The target is an RNA ligase domain-containing protein. The site considered here is made of β-strands, their flanking acidic loops and one face of a nearby helix.

Target sequence: MEFVPYPKTPRLKRDIVITEKLDGTNAQVVITKDDRLADEHIIAETYTPDGLLMTMRVGSRSRWITPGKTTDNYGFAQWCYENQAELFKLGEGQHFGEWYGQGIQRGYGLDHKRFALFNTARWGRHNPDTPKCCEVVPVLAQCSLVEVDDQLAYFRKHGSRAVPGFMRPEGIIVYHTASKQNFKVLLENDQLPKGLTE

Starting binder, a 119-residue nanobody (VHH): QVQLQESGGGLVQAGGSLRLSCAASGYTSGIESMAWYRQAPGKEREFVAAITRGGYTTYADSVKGRFTISRDNAKNTVYLQMNSLKPEDTAVYYCAARAALRRRIYQYWGQGTQVTVSS

The predicted pose of the binder on its target:
């Protein structure tokens, strides 16, 4: 019988990163370097200067999508095709973000759609490597777990950082750095009070 | 199911220019990209330039600024304009195409055209 030790209990570290939770639809761009055999999900390709094939596939939360009336998701695949030159600057990997704006969930009062990258450690609005067609989810604070309620109150008072002036954002994401886990915290009272039966 | 025919090779003096053509026939609607490669005697085949269906181009560092790849969709033809030619550009130039057939992508090759640059 195999011995199973009891693992050590780590000390609770309180360092967190708080970002704005955008209310759109989950999206991803997957870039493969040296893709020698490709499938039907490729929407774009390019070559490196040494002749290696780079391919782009895109998806929603749960499936690959392609440009087209019935194969896309809120036009994300078509937008990726149109912006492929910038998006290839993401480099090899799986790049997750939120596709948000006009016609998607709360819409933010926008007349267009935006793709905001989740990886705030790699990408940022002041990082020249960030593709110009991409946004990055706003970092609201780097602070302690004990400050979450204060940070949420500040966010409620000032509204969306991603779309300044939009006062009904969805909430925040709390990233606990020691455990590498995300937790969502919603602004639950974002609606006018329900009327009584009268 | 894709056939490629190169033309336009020949002998040219250093500093001169040549324009290579690659005409595609057969199942051309599935072509995702077309590229030029070259192979000098005793050397491995090397990438020169490519153009994708979206019109995006890539060049090897050794030819960037001197060579231009382009296409004529009406003729299913890809061109390689080679300017400021050097003796080091001497090689057999091969056209290649990547094309989708039966949900799989295949690479097709032409037979090659000789380019010789004299000093």

Every structure and binding outcome below comes from computation, not experiment. Residues are numbered sequentially along each chain, not by an antibody scheme. All mutations are in the binder, and each variant is compared with the parent sequence, the best design up to that point.

## I105->P

I105 in CDR3 rests against target A38. Under I105->P, predicted binding is essentially unaffected. Proline keeps the A38 contact, and binder R103 loses its salt bridge to target E40 at no apparent net cost. The parent sequence stays.

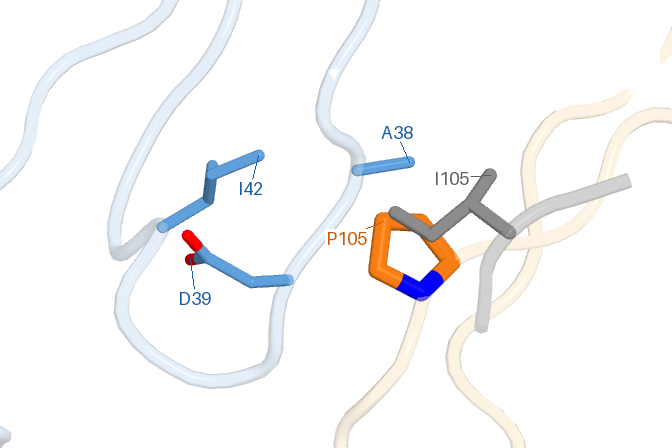
I105->P beside target A38, D39 and I42, with the old side chain gray, the new one orange and target residues blue. Here and below, any dashes link polar atoms that lie close in one sampled model; the text counts only contacts that most of the models share.

## R104->L

R104 in CDR3 only grazes target A38. Once R104->L is introduced, the nanobody is predicted to bind far more tightly, and the mutation is carried forward. Leucine lies against target D39, binder R103 and I105 gain backbone hydrogen bonds to target E40 and A38 respectively, and I105 reaches target I42. The gain may come from how the whole loop settles.

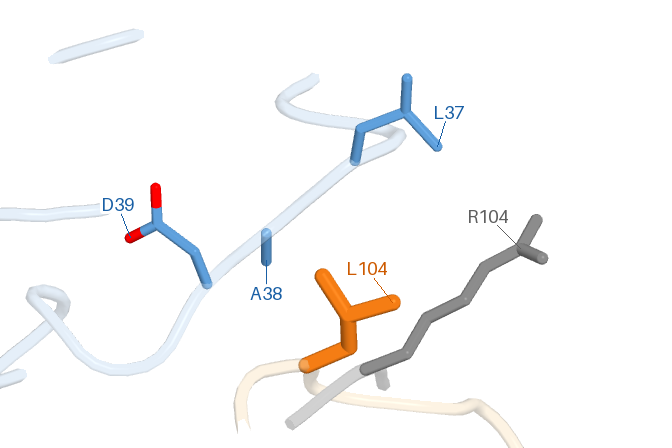
R104->L beside target L37, A38 and D39.

## E32->N/T52->N

E32 in CDR1 contacts target E45, while T52 in CDR2 brushes target E45, T46 and Q84. Computed affinity following the pair turns out about unchanged, so neither is kept. N32 retains its contact, and N52 hydrogen-bonds to Q84 and the E45 backbone. Lost packing, of binder S33 on target Y47 and binder L104 on target D39, may offset those bonds.

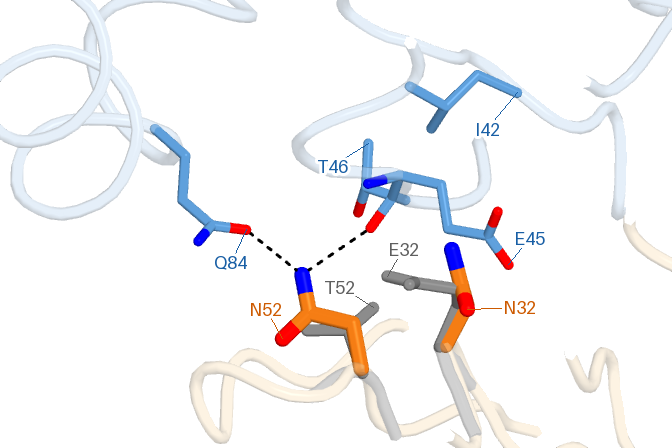
E32->N/T52->N with target I42, E45, T46 and Q84.

## Y56->L/Y59->V

In CDR2, Y56 lies on Q84 and A85 of the target helix, and Y59 skims target P49. When both mutations are introduced, the modelled complex is tighter, and this becomes the parent sequence. L56 adds target T46 and F88 to its contacts, while binder T52 now sits against target E45 and Y47 and hydrogen-bonds to the E45 backbone. V59 remains peripheral. Leucine plausibly fits better between strand and helix, though the mutations are not tested separately.

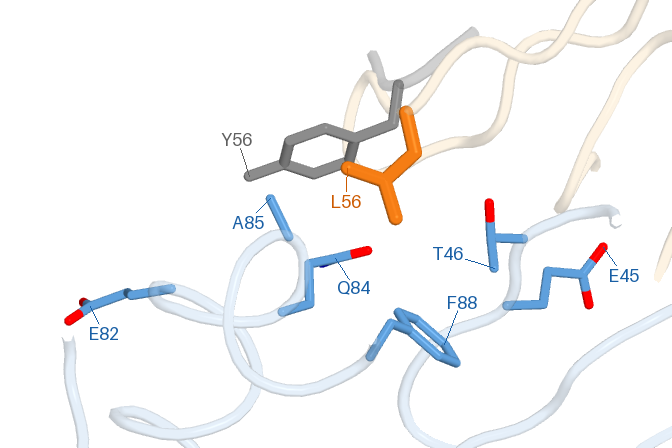
Y56->L with target E45, T46, E82, Q84, A85 and F88.

## T52->V/R98->E

T52 hydrogen-bonds to the target E45 backbone, while R98 in CDR3 forms a salt bridge with E45 and touches target L53. With both mutations, the complex seems far more loosely bound in the prediction, and the variant is dropped. No reliable pose emerges. Valine lacks the hydroxyl and glutamate would face a like charge, so either could be responsible.

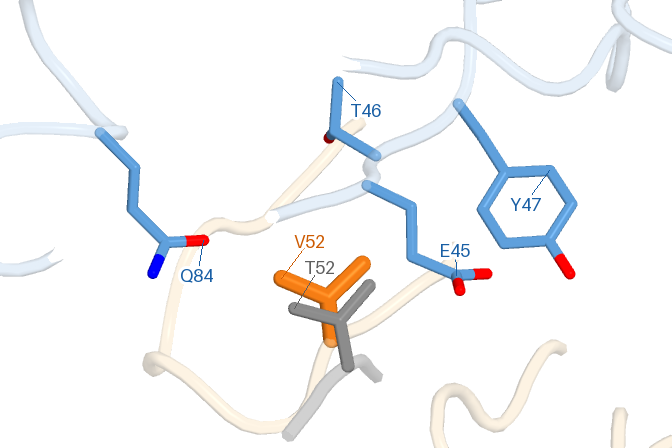
T52->V with target E45, T46, Y47 and Q84.

## T52->R/V59->M

T52 sits against target E45 and Y47, whereas V59 hardly reaches target P49. The pair renders the binder far less potent in predicted binding and is not kept. The pose is uncertain, but arginine may be too long for the space threonine occupies.

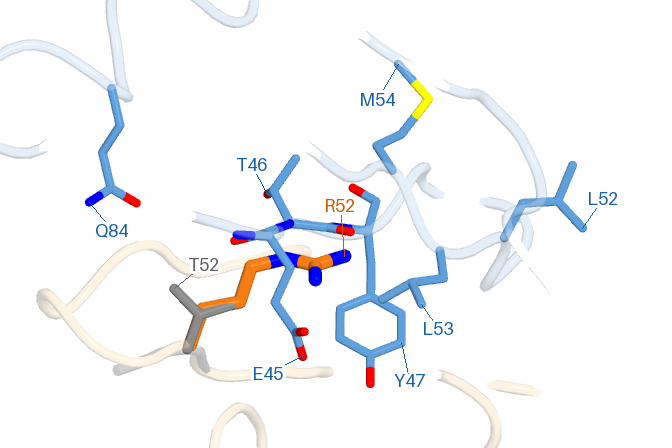
T52->R laid onto the parent's pose, with target E45, T46, Y47, L52, L53, M54 and Q84.

## G54->H/I105->M

G54 in CDR2 lightly touches target Y81 and Q84, and I105 contacts target A38. Under these mutations, modelled binding is about the same, and the parent sequence stays. H54 leans on Q84 and M105 keeps A38. Binder T52 trades target E45 and Y47 for T46, which may cancel any benefit.

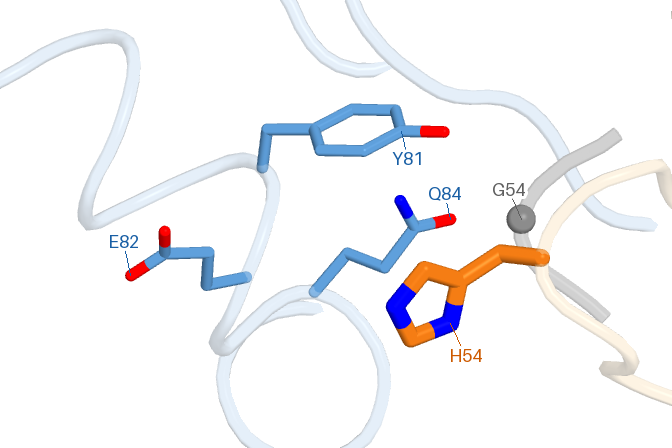
G54->H beside target Y81, E82 and Q84.

## S33->Y/A50->L

S33 in CDR1 hydrogen-bonds to target E45 and Y47, and both it and A50 in CDR2 lie against Y47. Once the pair is introduced, the nanobody becomes a far weaker predicted binder, with no dependable pose. The larger side chains probably crowd Y47, and neither is kept.

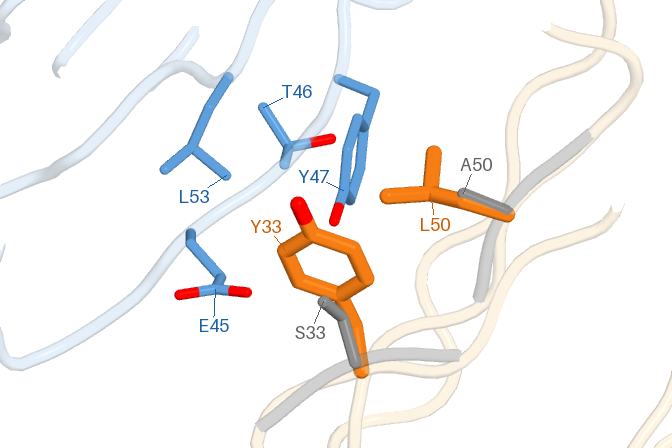
S33->Y/A50->L laid onto the parent's pose, with target E45, T46, Y47 and L53.

## T58->F/R98->K

T58 in CDR2 hydrogen-bonds to the target Y47 backbone and lies along Y47, T48 and P49. R98 pairs with target E45. Predicted affinity following these mutations turns out far lower, and they are dropped. No trustworthy pose shows why. Phenylalanine adds bulk and removes a hydroxyl, while lysine keeps the charge but may not reproduce arginine's geometry.

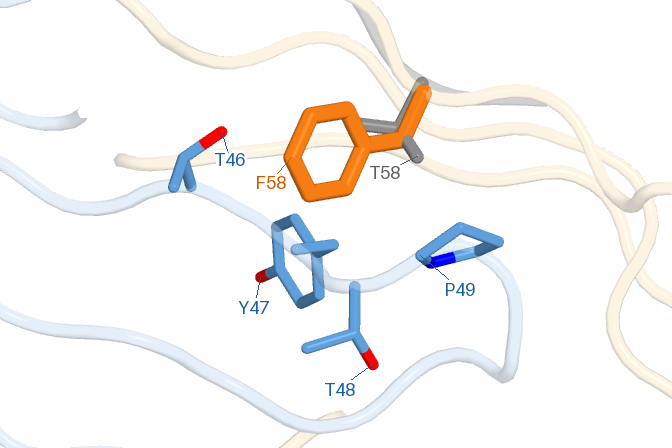
T58->F with target T46, Y47, T48 and P49.

## L104->R

In the current parent sequence, L104 has no lasting target contact. When arginine is restored, the computed complex is little different, so leucine stays. R104 makes no stable contact either. Leucine's earlier advantage seems to depend on the surrounding sequence or loop position.

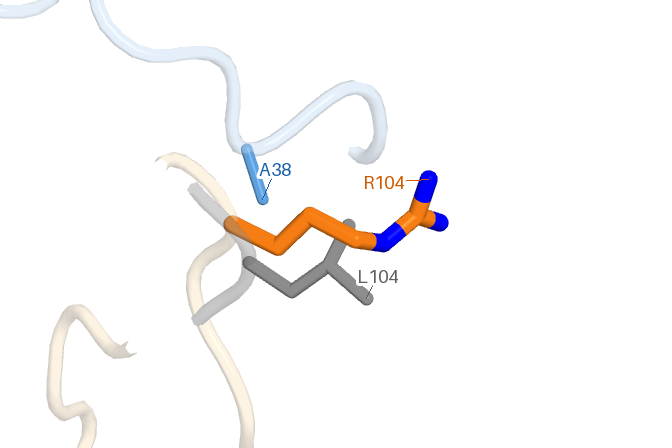
L104->R near target A38.

## R98->Y/R103->K

R98 engages target E45 and L53, while R103 in CDR3 just brushes target E40. With both mutations, the modelled complex seems much more loosely bound, and the variant is discarded. Y98 contacts target Y47 and L53, and K103 makes a backbone hydrogen bond to target A38. The salt bridge disappears, as do the hydrogen bonds from binder S33 and T52 to E45. Leaving that glutamate without partners is the likely cost.

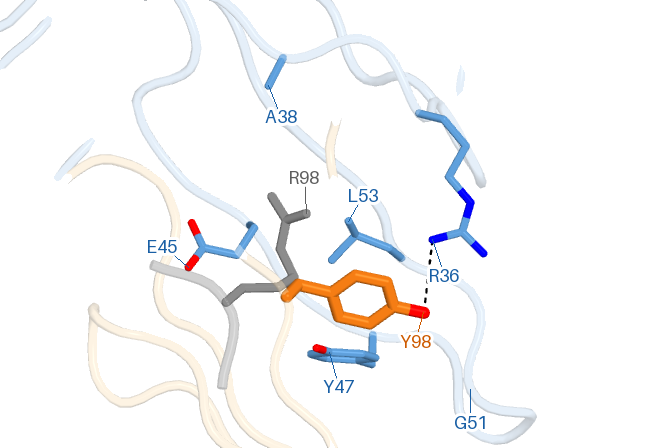
R98->Y with target R36, A38, E45, Y47, G51 and L53.

## S33->D/G54->T

S33 bonds to target E45 and Y47, and G54 sits at the edge of the target helix. The pair renders the binder far less potent in computed binding and is dropped. T54 gains contacts with target Y81 and Q84, including a hydrogen bond to Q84. D33 holds Y47 but not E45, which also loses its bonds to binder R98 and T52. Repulsion between the two carboxylates is a plausible cause.

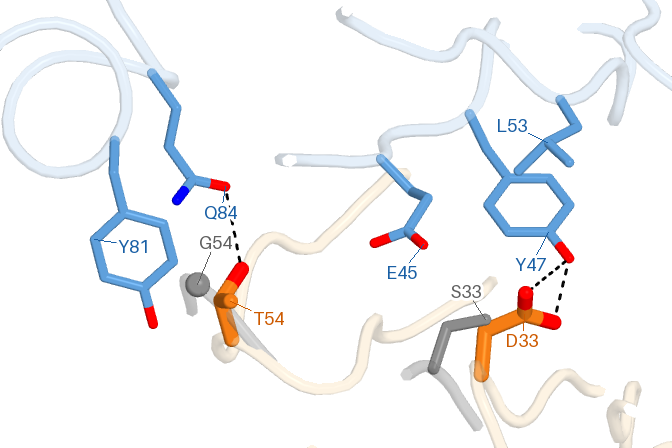
S33->D/G54->T with target E45, Y47, L53, Y81 and Q84.

## T52->H

T52, which contacts target Y47 and bonds to the E45 backbone, is mutated alone. Under T52->H, predicted binding is far worse, and threonine stays. The model settles on no clear pose. Since asparagine is tolerated in an earlier pair, the ring's bulk is a likely problem.

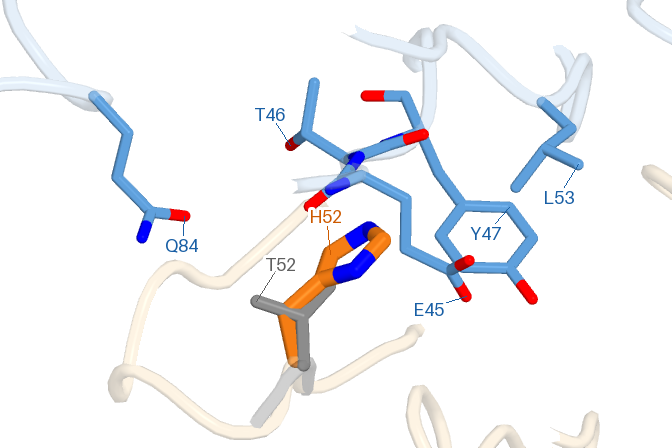
T52->H laid onto the parent's pose, with target E45, T46, Y47, L53 and Q84.

## L56->Y/T58->R

L56 touches target T46, Q84, A85 and F88, and T58 bonds to the target Y47 backbone. Once both are mutated, the binder is expected to be far weaker, and the variant is set aside. Its pose is unresolved. Earlier designs dock with Y56, so suspicion falls mainly on the long arginine replacing a close-fitting threonine.

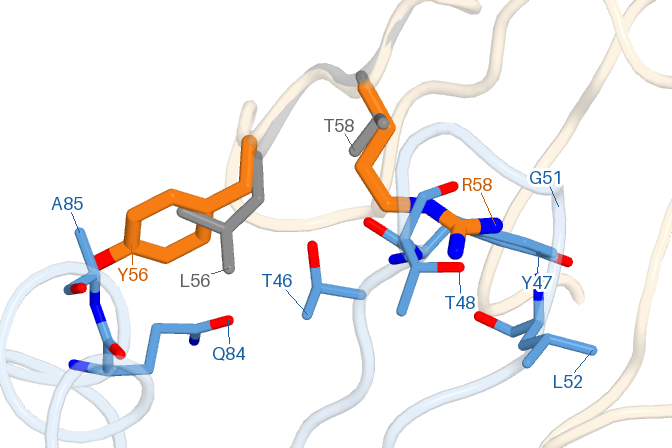
L56->Y/T58->R laid onto the parent's pose, with target T46, Y47, T48, G51, L52, Q84 and A85.

## L56->T/V59->Y

L56 spans the target's strand and helix, while V59 grazes target P49. Modelled affinity following the pair turns out far lower, and the parent sequence stays. T56 only skims target E45, T46 and Q84, and Y59 remains marginal. Binder S33 and T52 lose their hydrogen bonds to E45, and binder R98 comes near the like charge of target R36, although CDR3 gains backbone bonds. Threonine is probably too short and polar to replace leucine.

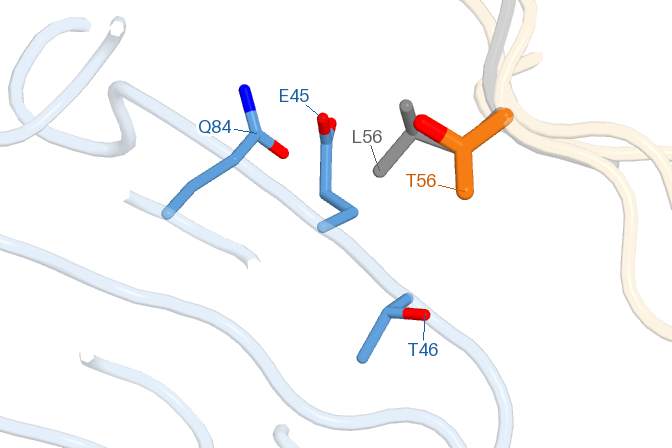
L56->T, with the parent binder laid onto the new pose, beside target E45, T46 and Q84.

## M34->T/A100->L

Neither M34 in CDR1 nor A100 in CDR3 touches the target consistently. When both mutations are introduced, the predicted complex is tighter, and they are carried forward. L100 rests on target E40, while T34 still makes no stable contact. Binder R53 gains a hydrogen bond to the target I43 backbone and contact with target Y81, and binder S33 closes on target E45, though binder L56 loses target T46. Leucine's added surface may help, but an indirect effect of T34 cannot be excluded.

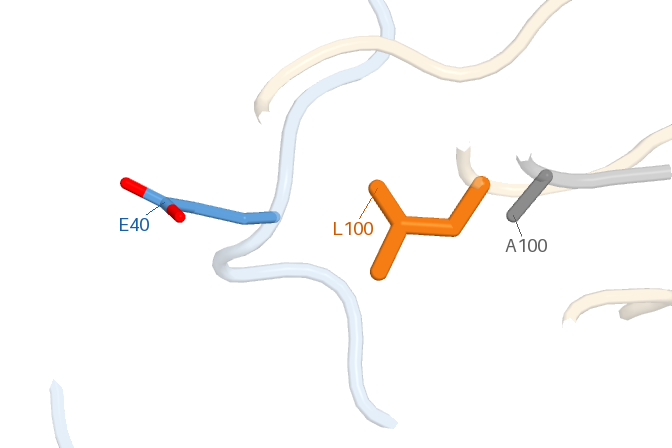
A100->L beside target E40.

## R53->L/L100->I

R53 in CDR2 links target I43 and Y81, and L100 touches target E40. With both mutations, the computed complex seems more loosely bound, so neither is kept. The new leucine scarcely reaches Y81 and loses the I43 hydrogen bond, while I100 shifts to target A38. Binder R103 and I105 also lose their backbone bonds to the target, so both loops may contribute to the decline.

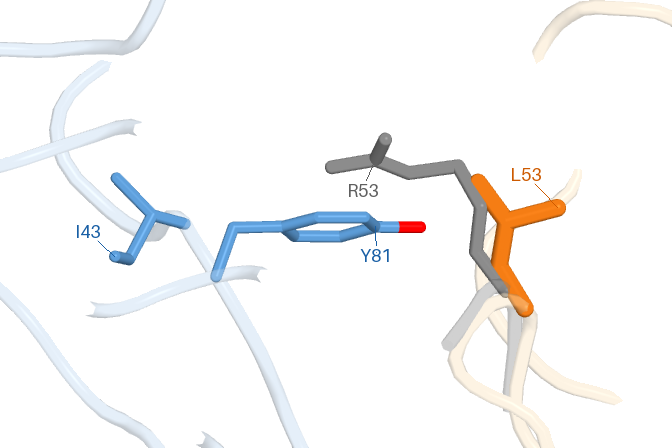
R53->L beside target I43 and Y81.

## The resulting design

The best design carries M34->T/Y56->L/Y59->V/A100->L/R104->L. It is predicted to bind far better than the start, with a confidently modelled interface.

Final sequence: QVQLQESGGGLVQAGGSLRLSCAASGYTSGIESTAWYRQAPGKEREFVAAITRGGLTTVADSVKGRFTISRDNAKNTVYLQMNSLKPEDTAVYYCAARALLRRLIYQYWGQGTQVTVSS

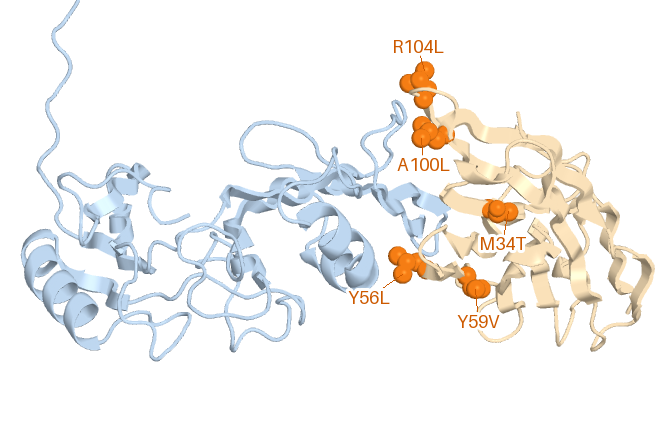
The whole final complex, with the target pale blue, the binder pale orange and side chains that differ from the start as orange spheres.

## What the target wants

The predictions favor a binder built around target E45 and Y47. Binder R98 supplies the salt bridge, S33 hydrogen-bonds to both residues, and the small A50, T52 and T58 fit closely along the strand. Binder F47, a framework residue never varied here, covers target Y47 and the following loop.

Around this core, the models favor leucine at binder position 56 against the helix, R53 reaching the target I43 backbone, and a CDR3 with L100 on target E40 and backbone hydrogen bonds to target A38 and E40. Binder position 105 tolerates proline or methionine, and the benefit of L104 depends on context.

The predictions argue against bulky side chains at binder positions 33, 50, 52 and 58, negative charge at 33 or 98, other replacements of R98, and a short polar residue at 56. Of these, only T52->H is tested alone, so the rest are inferences from paired mutations.